# A nanobody against a Clp ATPase C-terminal domain

The nanobody covered a patch where an acidic stretch of helix lay beside a proline-containing loop and a strand bearing leucines, with an arginine at one edge. This surface belonged to a Clp ATPase C-terminal domain-containing protein from Actinomycetota. All structures and binding effects described here were computed, and experiments would be needed to confirm them.

Target sequence: MESDALVRILNEPKNALIKQYKKIFGFEDVNLEITDGALEAIATLALERRIGARGLRSILEEVLLEVMYEIPGRDDVISCVINEDVVLKTEPPKLILRGESGLAAS

Starting nanobody: QVQLVESGGGLVQAGGSLKVSCAASGRTFSWYNMAWFRQAPGKEREFVSGIEWDGSTYYADSVKGRFTISRDNTKNTVSLQMDSLKPEDTAVYYCAATPWFQRRSRLIENPAYWGQGTQVTVSS

Folding the sequences together gives this model.
Amino acid sequence: MESDALVRILNEPKNALIKQYKKIFGFEDVNLEITDGALEAIATLALERRIGARGLRSILEEVLLEVMYEIPGRDDVISCVINEDVVLKTEPPKLILRGESGLAAS
Amino acid sequence: QVQLVESGGGLVQAGGSLKVSCAASGRTFSWYNMAWFRQAPGKEREFVSGIEWDGSTYYADSVKGRFTISRDNTKNTVSLQMDSLKPEDTAVYYCAATPWFQRRSRLIENPAYWGQGTQVTVSS
């Protein structure tokens, strides 16, 4: 029931939606990584909110919107990592910047 | 896209206290580093205090011990409590912000977003 619904949500929207956003970020030369933990958190929130597959897009966009507003026109962002903590709103998206000795958070 | 509006400025006697506040709108406030700057007439704008998205605070030497920065992520506000005010603190106080992924030095030197300022005048 919840396990079956979770698997279906993770599989069906994952292929199209995640690929679309990776492509969008790729236009800015940014590698977008969405971890398995993030996918599980997104699916869980969609079930809790009772908003189905359309809800998966909404939840993902809540997270990505801030990054998508800040990245265009920049050439110093290399990578963006979305993990479970970011989906749960306990941490912001992790961005790695070019030219900062490889230590993004110092 | 991020709009910052300061309030709470005014006239205060030396030795007194005043609290300025900054309301933020338009974006996810809890993911922004926030700062206060000030500019006295004829002088360059200078950093006063900062508070990062994770709550870490820091202060310019000239205000340390007298000013306290705080934020309220539920109200989307950052505040600066100014105690033991001196005439030298007279300035237009500006709220500023930078995205969470930028280093502290960016907030101190060249923040991305600015408010319009609120006047604080300390009379002797």

Numbering runs sequentially along each chain, without an antibody scheme, and residues are the nanobody's unless assigned to the target.

At the start, R27, T28 and Y32 of the first binding loop, CDR1, met the target helix around E66 and E70, as did P99 and Y113 of CDR3. W31, W100 and W53 of CDR2 gathered around target P92, while F101 reached target L95 and L97. Each mutant was made from, and compared with, the parent sequence, meaning the best design up to that point.

## CDR1 and CDR3 along the target helix and its edge

The mutation P99→N was predicted to impair binding. P99 had rested against target E70, whereas the mutant could not be placed reliably on the target. Proline restricts the backbone, so asparagine may have loosened the stretch of CDR3 leading into W100 and F101.

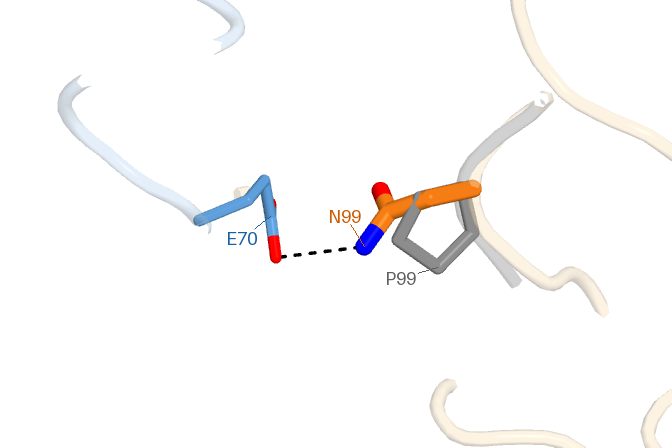
P99→N is shown near target E70, with the old side chain gray, the new one orange and the target residue blue. Throughout, dashed lines are the polar contacts of just the one model drawn; the text goes by what most predictions agree on, which may be fewer bonds.

N33→S + T98→S, which shortened a side chain in each of CDR1 and CDR3, was also predicted to impair binding. Neither position touched the target consistently before or after, so the contacts offered no explanation. The starting design remained the parent sequence.

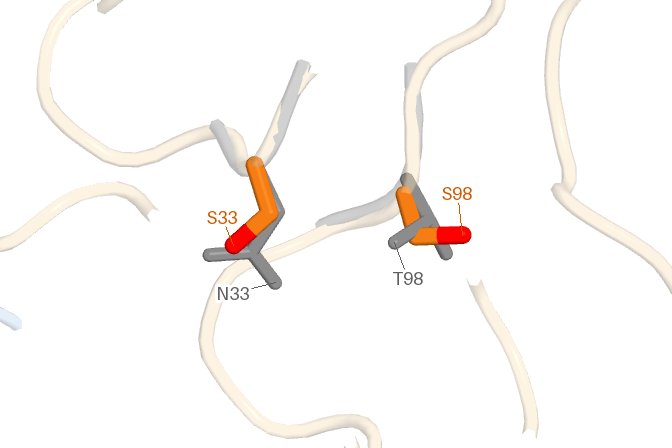
N33→S + T98→S is shown with no target residue close enough to draw.

N33→S + Q102→E was predicted to improve binding, and both mutations were carried forward. In CDR3, Q102 had only grazed target R74, but E102 formed a salt bridge with it. Glutamate has about the same reach as glutamine and adds a negative charge that complements arginine. This was a plausible source of the gain, although S33, still without a steady contact, could have contributed indirectly.

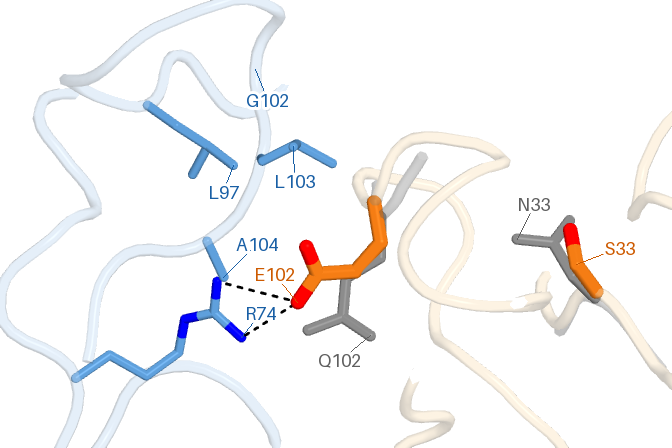
N33→S + Q102→E is shown with target residues including R74 and L97.

For R27→Y + R103→K, the prediction was impaired binding. R27 in CDR1 had lain against target E66 and Y69, while tyrosine merely brushed target E66. In CDR3, position 103 traded a glancing contact with target S101 for one with target E100. A flexible, positive side chain probably suited the acidic helix better than a neutral ring, but the mutations were not tested separately.

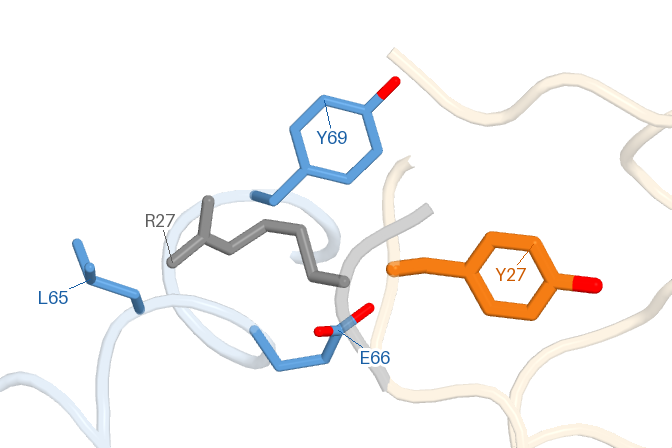
R27→Y is shown beside target L65, E66 and Y69.

## Aromatic side chains over the target's prolines and leucines

W31→L + W100→F was predicted to impair binding severely. Both tryptophans had pressed against target E66, P92 and P93, and W100 had also touched target V67 and hydrogen-bonded to the backbone of target P93. The mutant had no dependable bound arrangement. Broad aromatic faces pack well on proline rings, so the smaller replacements probably covered this patch poorly. Phenylalanine also lacks tryptophan's hydrogen-bonding ring NH.

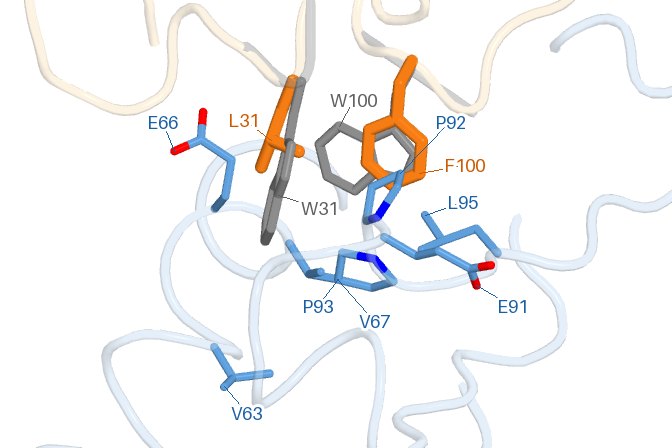
W31→L + W100→F is laid onto the parent's pose, with target residues including E66, V67, P92 and P93.

The mutant T28→S + F101→I was expected to impair binding. T28 had packed against and hydrogen-bonded to target E66, which serine scarcely reached. Isoleucine kept the contacts of F101 with target E70, R74 and L95 but lost target L97. Elsewhere, Y32 let go of target E66, W31 gained target K89 and E91, and R106 moved away from the like charge of target R74. The losses apparently outweighed these gains.

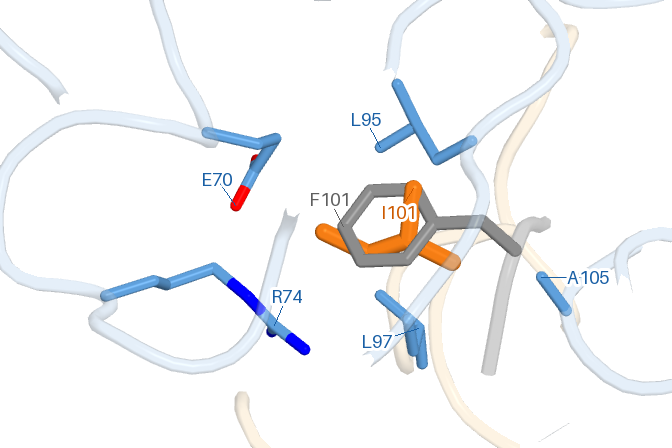
F101→I is shown among target residues including E70, R74, L95 and L97.

With W31→Y + F101→G, predicted binding was greatly impaired. W31 had covered the target's prolines and F101 its strand leucines, and without them the nanobody's position became uncertain. Tyrosine offers a smaller ring system, while glycine removes the side chain and frees the backbone, so either mutation could have undermined the packing.

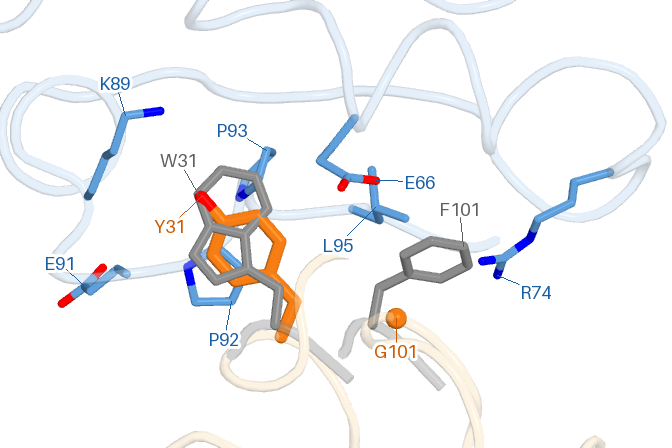
W31→Y + F101→G is shown with target residues including E66, R74, P92, P93 and L95.

W31→Y + W100→M was likewise predicted to impair binding sharply, and it yielded no trustworthy complex. Methionine is hydrophobic, but its side chain could reproduce neither the flat face of W100 nor a donated hydrogen bond to target P93. Greasiness alone seemed insufficient here, though the tyrosine may have shared the blame.

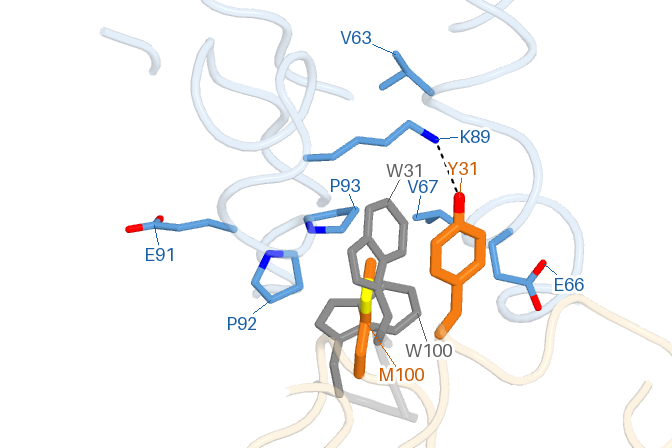
W31→Y + W100→M is shown near target residues including V63, V67, P92 and P93.

## Loop positions bordering the contact surface

I108→P, in CDR3, was predicted to impair binding strongly. Isoleucine had made no lasting contact with the target, yet the mutant could not be positioned with confidence. The contacts did not explain this, although proline may have altered the loop's shape unfavorably in this particular parent sequence.

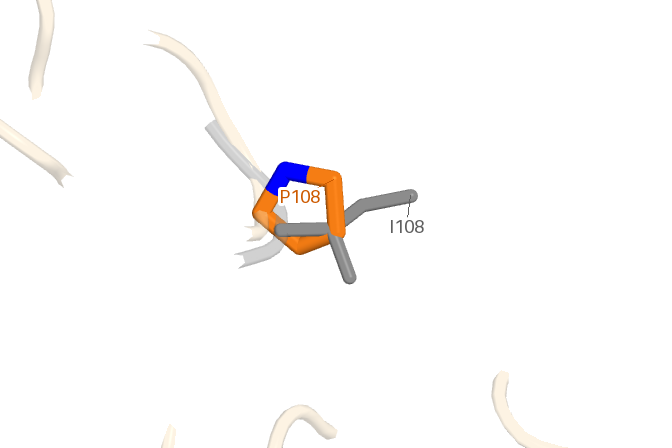
I108→P is laid onto the parent's pose, with no target residue near enough to draw.

T98→S + S105→D improved predicted binding and became the parent sequence. Neither CDR3 position held a steady target contact before or after, and the contact changes appeared in CDR1. S30 gained a hydrogen bond to target E66, and W31 spread onto target K89 and E91. Meanwhile, target E66 lost its packing and backbone hydrogen bond with T28, and its hydrogen bond with Y32. This suggested an indirect reseating of the loops, which could not be credited to either mutation alone.

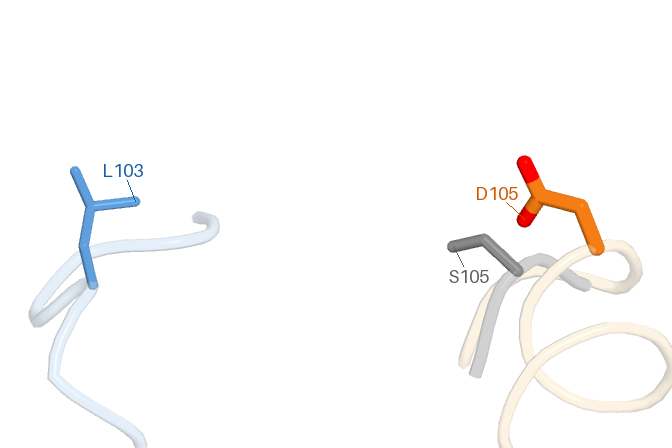
S105→D is shown with target L103.

In CDR1, G26→L + F29→L was predicted to impair binding markedly. Position 26 stayed clear of the target, and position 29 lost its faint touch on target E66. Y32 regained its hydrogen bond to that glutamate, but S30 lost its own, and W53 came off target E91. Glycine permits unusual turns and a phenylalanine often anchors CDR1 internally, so the loop's shape may have suffered.

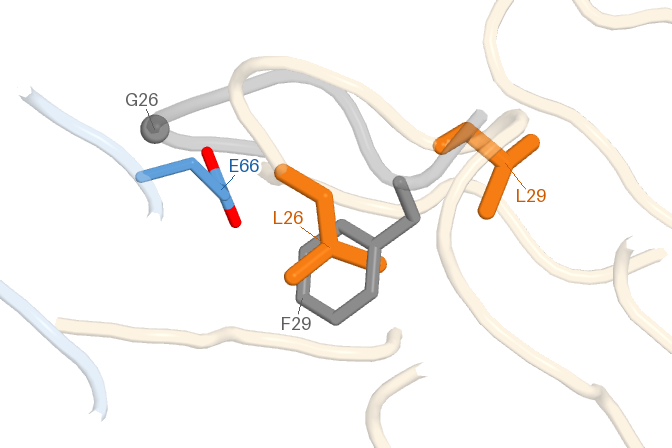
G26→L + F29→L is shown near target E66, with the parent laid onto the mutant's pose.

I108→P, made again in the parent sequence that now carried S98 and D105, was predicted to improve binding and was kept. Position 108 still had no regular contact. The backbones of G26 and F29 gained hydrogen bonds to target Y69 and E66, respectively, while W31 stopped packing against target E66 and P99 against target E70. The contacts did not reveal why the outcome reversed, but the effect of proline appeared to depend on the rest of CDR3.

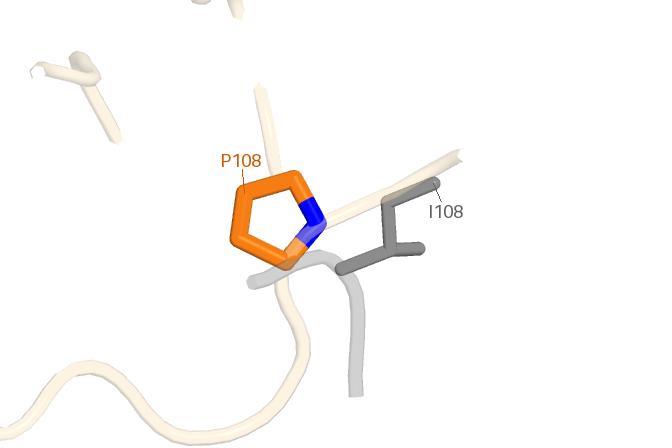
I108→P is shown without target residues, none being close enough to draw.

## Rings and hydrogen bonds around target E66, E70 and P92

W53→Y + Y113→W was expected to impair binding heavily. W53 had leaned on target E91 and P92, and Y113 had both touched and hydrogen-bonded to target E70. No convincing placement emerged for the mutant. Both sites stayed aromatic, so ring size or the position of the hydrogen-bond donor probably mattered in at least one.

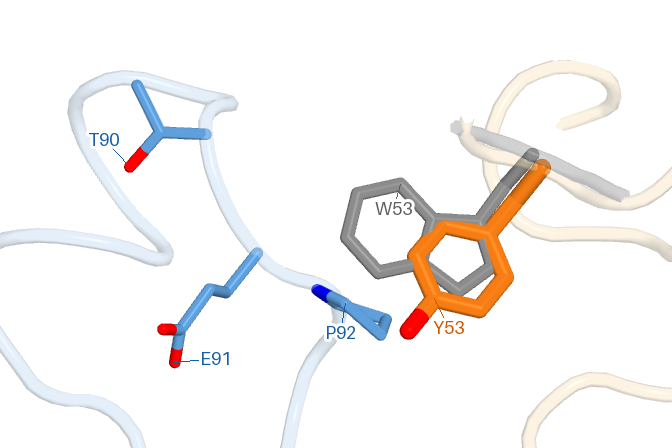
W53→Y is laid onto the parent's pose beside target T90, E91 and P92.

G26→V + Y32→R greatly impaired modelled binding. The G26 backbone had bonded to target Y69, while Y32 had lain across target E66 and E70 and hydrogen-bonded to the latter. The mutant's contacts could not be established. Although arginine complements glutamate in charge, losing the ring or restricting the backbone at position 26 may have cost more than any attraction repaid.

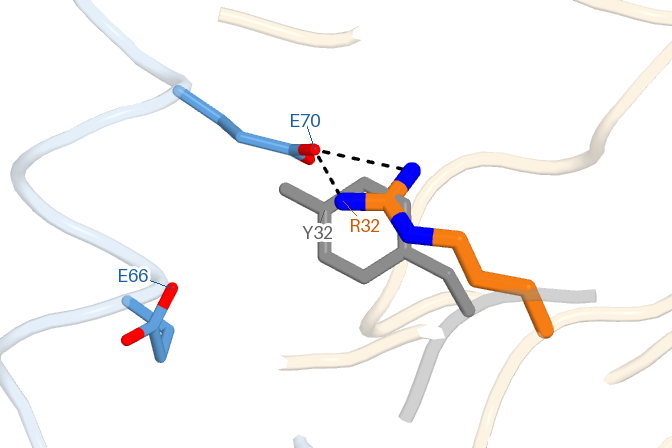
Y32→R is shown with target E66 and E70.

The pair Y32→H + E102→Y was predicted to impair binding. Histidine preserved the packing and hydrogen bond at target E70 but no longer reached target E66. Y102 replaced the salt bridge to target R74 with a hydrogen bond and touched target L97. R27 gained a salt bridge to target E66, W31 exchanged its backbone hydrogen bond there for packing, and W100 reached target E70. These additions apparently did not make up for the smaller ring and the lost charge pair.

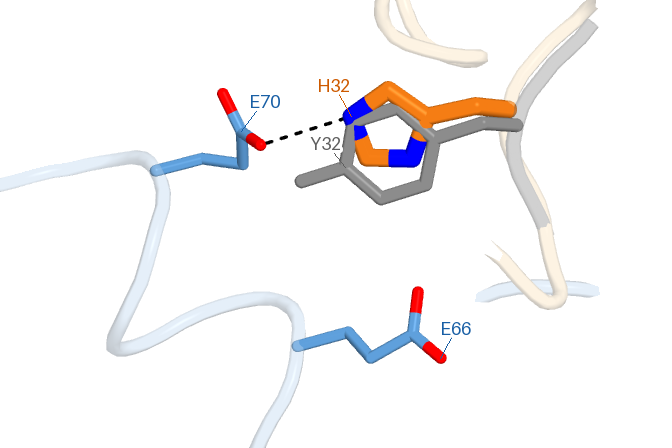
Y32→H is shown beside target E66 and E70.

For F101→I + E102→Y, computed binding was severely impaired. F101 had sat among target E70, R74, L95 and L97, with E102 pairing with that arginine, but the mutant's bound geometry was unresolved. Changing both neighbors probably disturbed shape and charge complementarity on the same edge.

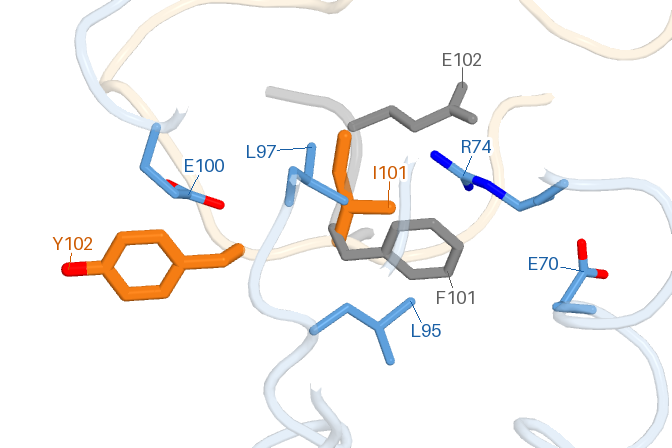
F101→I + E102→Y is shown with target residues including E70, R74, L95 and L97.

S30→Y + Y32→L was predicted to impair binding by a wide margin. S30 had hydrogen-bonded to target E66 through both backbone and side chain, and Y32 to target E70. The mutant gave no reliable structure of the complex. Tyrosine may have been too bulky at position 30, and a leucine side chain could not hydrogen-bond at position 32.

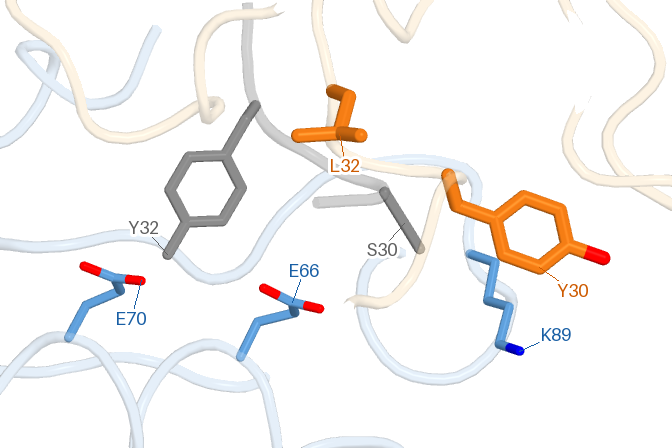
S30→Y + Y32→L is shown with target E66, E70 and K89.

On its own, Y32→F was predicted to impair binding strongly, leaving the nanobody's placement in doubt. Phenylalanine retained the ring that had rested on target E66 and E70 and lacked only the hydroxyl. This isolated change pointed to the hydroxyl as important, most likely through its hydrogen bond to target E70.

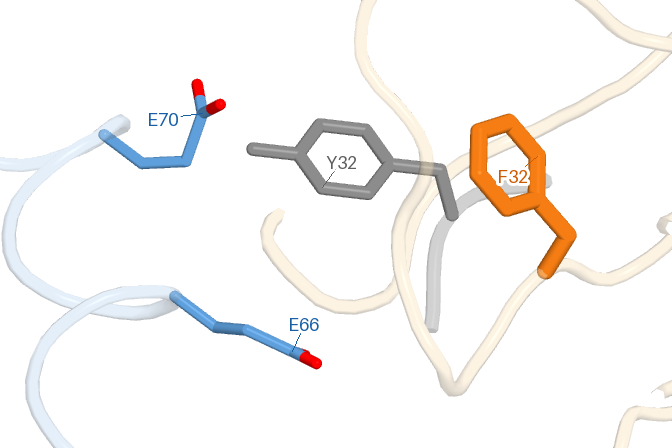
Y32→F is shown next to target E66 and E70.

W31→I + W100→F sharply impaired predicted binding. In this parent sequence, W31 had spanned target K89, E91, P92 and P93, and W100 had bridged the target's helix and prolines. Where the mutant would sit was unclear. As with the earlier replacements, smaller side chains seemed unable to cover this surface, though neither tryptophan was ever changed alone.

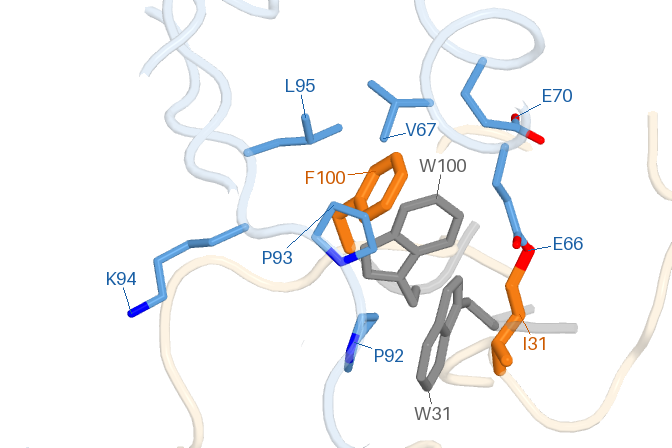
W31→I + W100→F is shown with target residues including E66, V67, P92, P93 and L95.

## The interface as a whole

The best design carried N33→S + T98→S + Q102→E + S105→D + I108→P. Together these mutations were predicted to improve binding greatly over the start, and the interface was modelled with confidence.

Final nanobody: QVQLVESGGGLVQAGGSLKVSCAASGRTFSWYSMAWFRQAPGKEREFVSGIEWDGSTYYADSVKGRFTISRDNTKNTVSLQMDSLKPEDTAVYYCAASPWFERRDRLPENPAYWGQGTQVTVSS

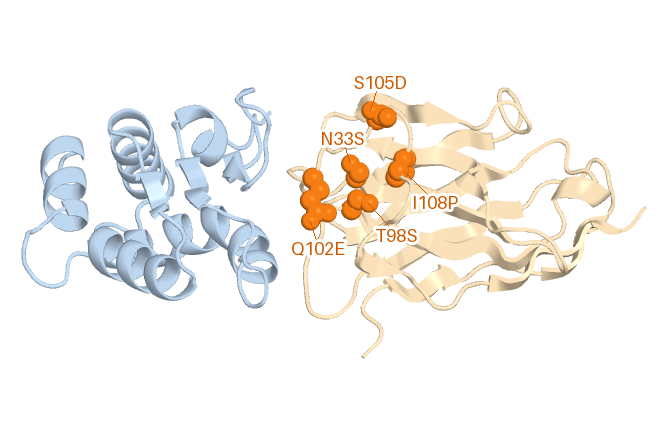
The whole final complex is shown with the target pale blue, the nanobody pale orange and the side chains that differ from the start as orange spheres.

The predictions favored large aromatic side chains over the target's nonpolar patches: W31 and W100 on target P92 and P93, W53 alongside, and F101 against target L95 and L97. At the acidic helix they favored hydrogen-bond donors, with T28, S30 and the CDR1 backbone meeting target E66, and the hydroxyls of Y32 and Y113 meeting target E70. Complementary charges completed the site, with R27 facing target E70 and E102 facing target R74.

The predictions argued against removing the Y32 hydroxyl or putting asparagine in place of P99. On the evidence of paired mutations, they also disfavored shrinking the aromatic side chains or adding bulk at G26. Away from direct contact, S33, S98, D105 and P108 were favored only in particular combinations, so such loop mutations would need judging afresh in each parent sequence.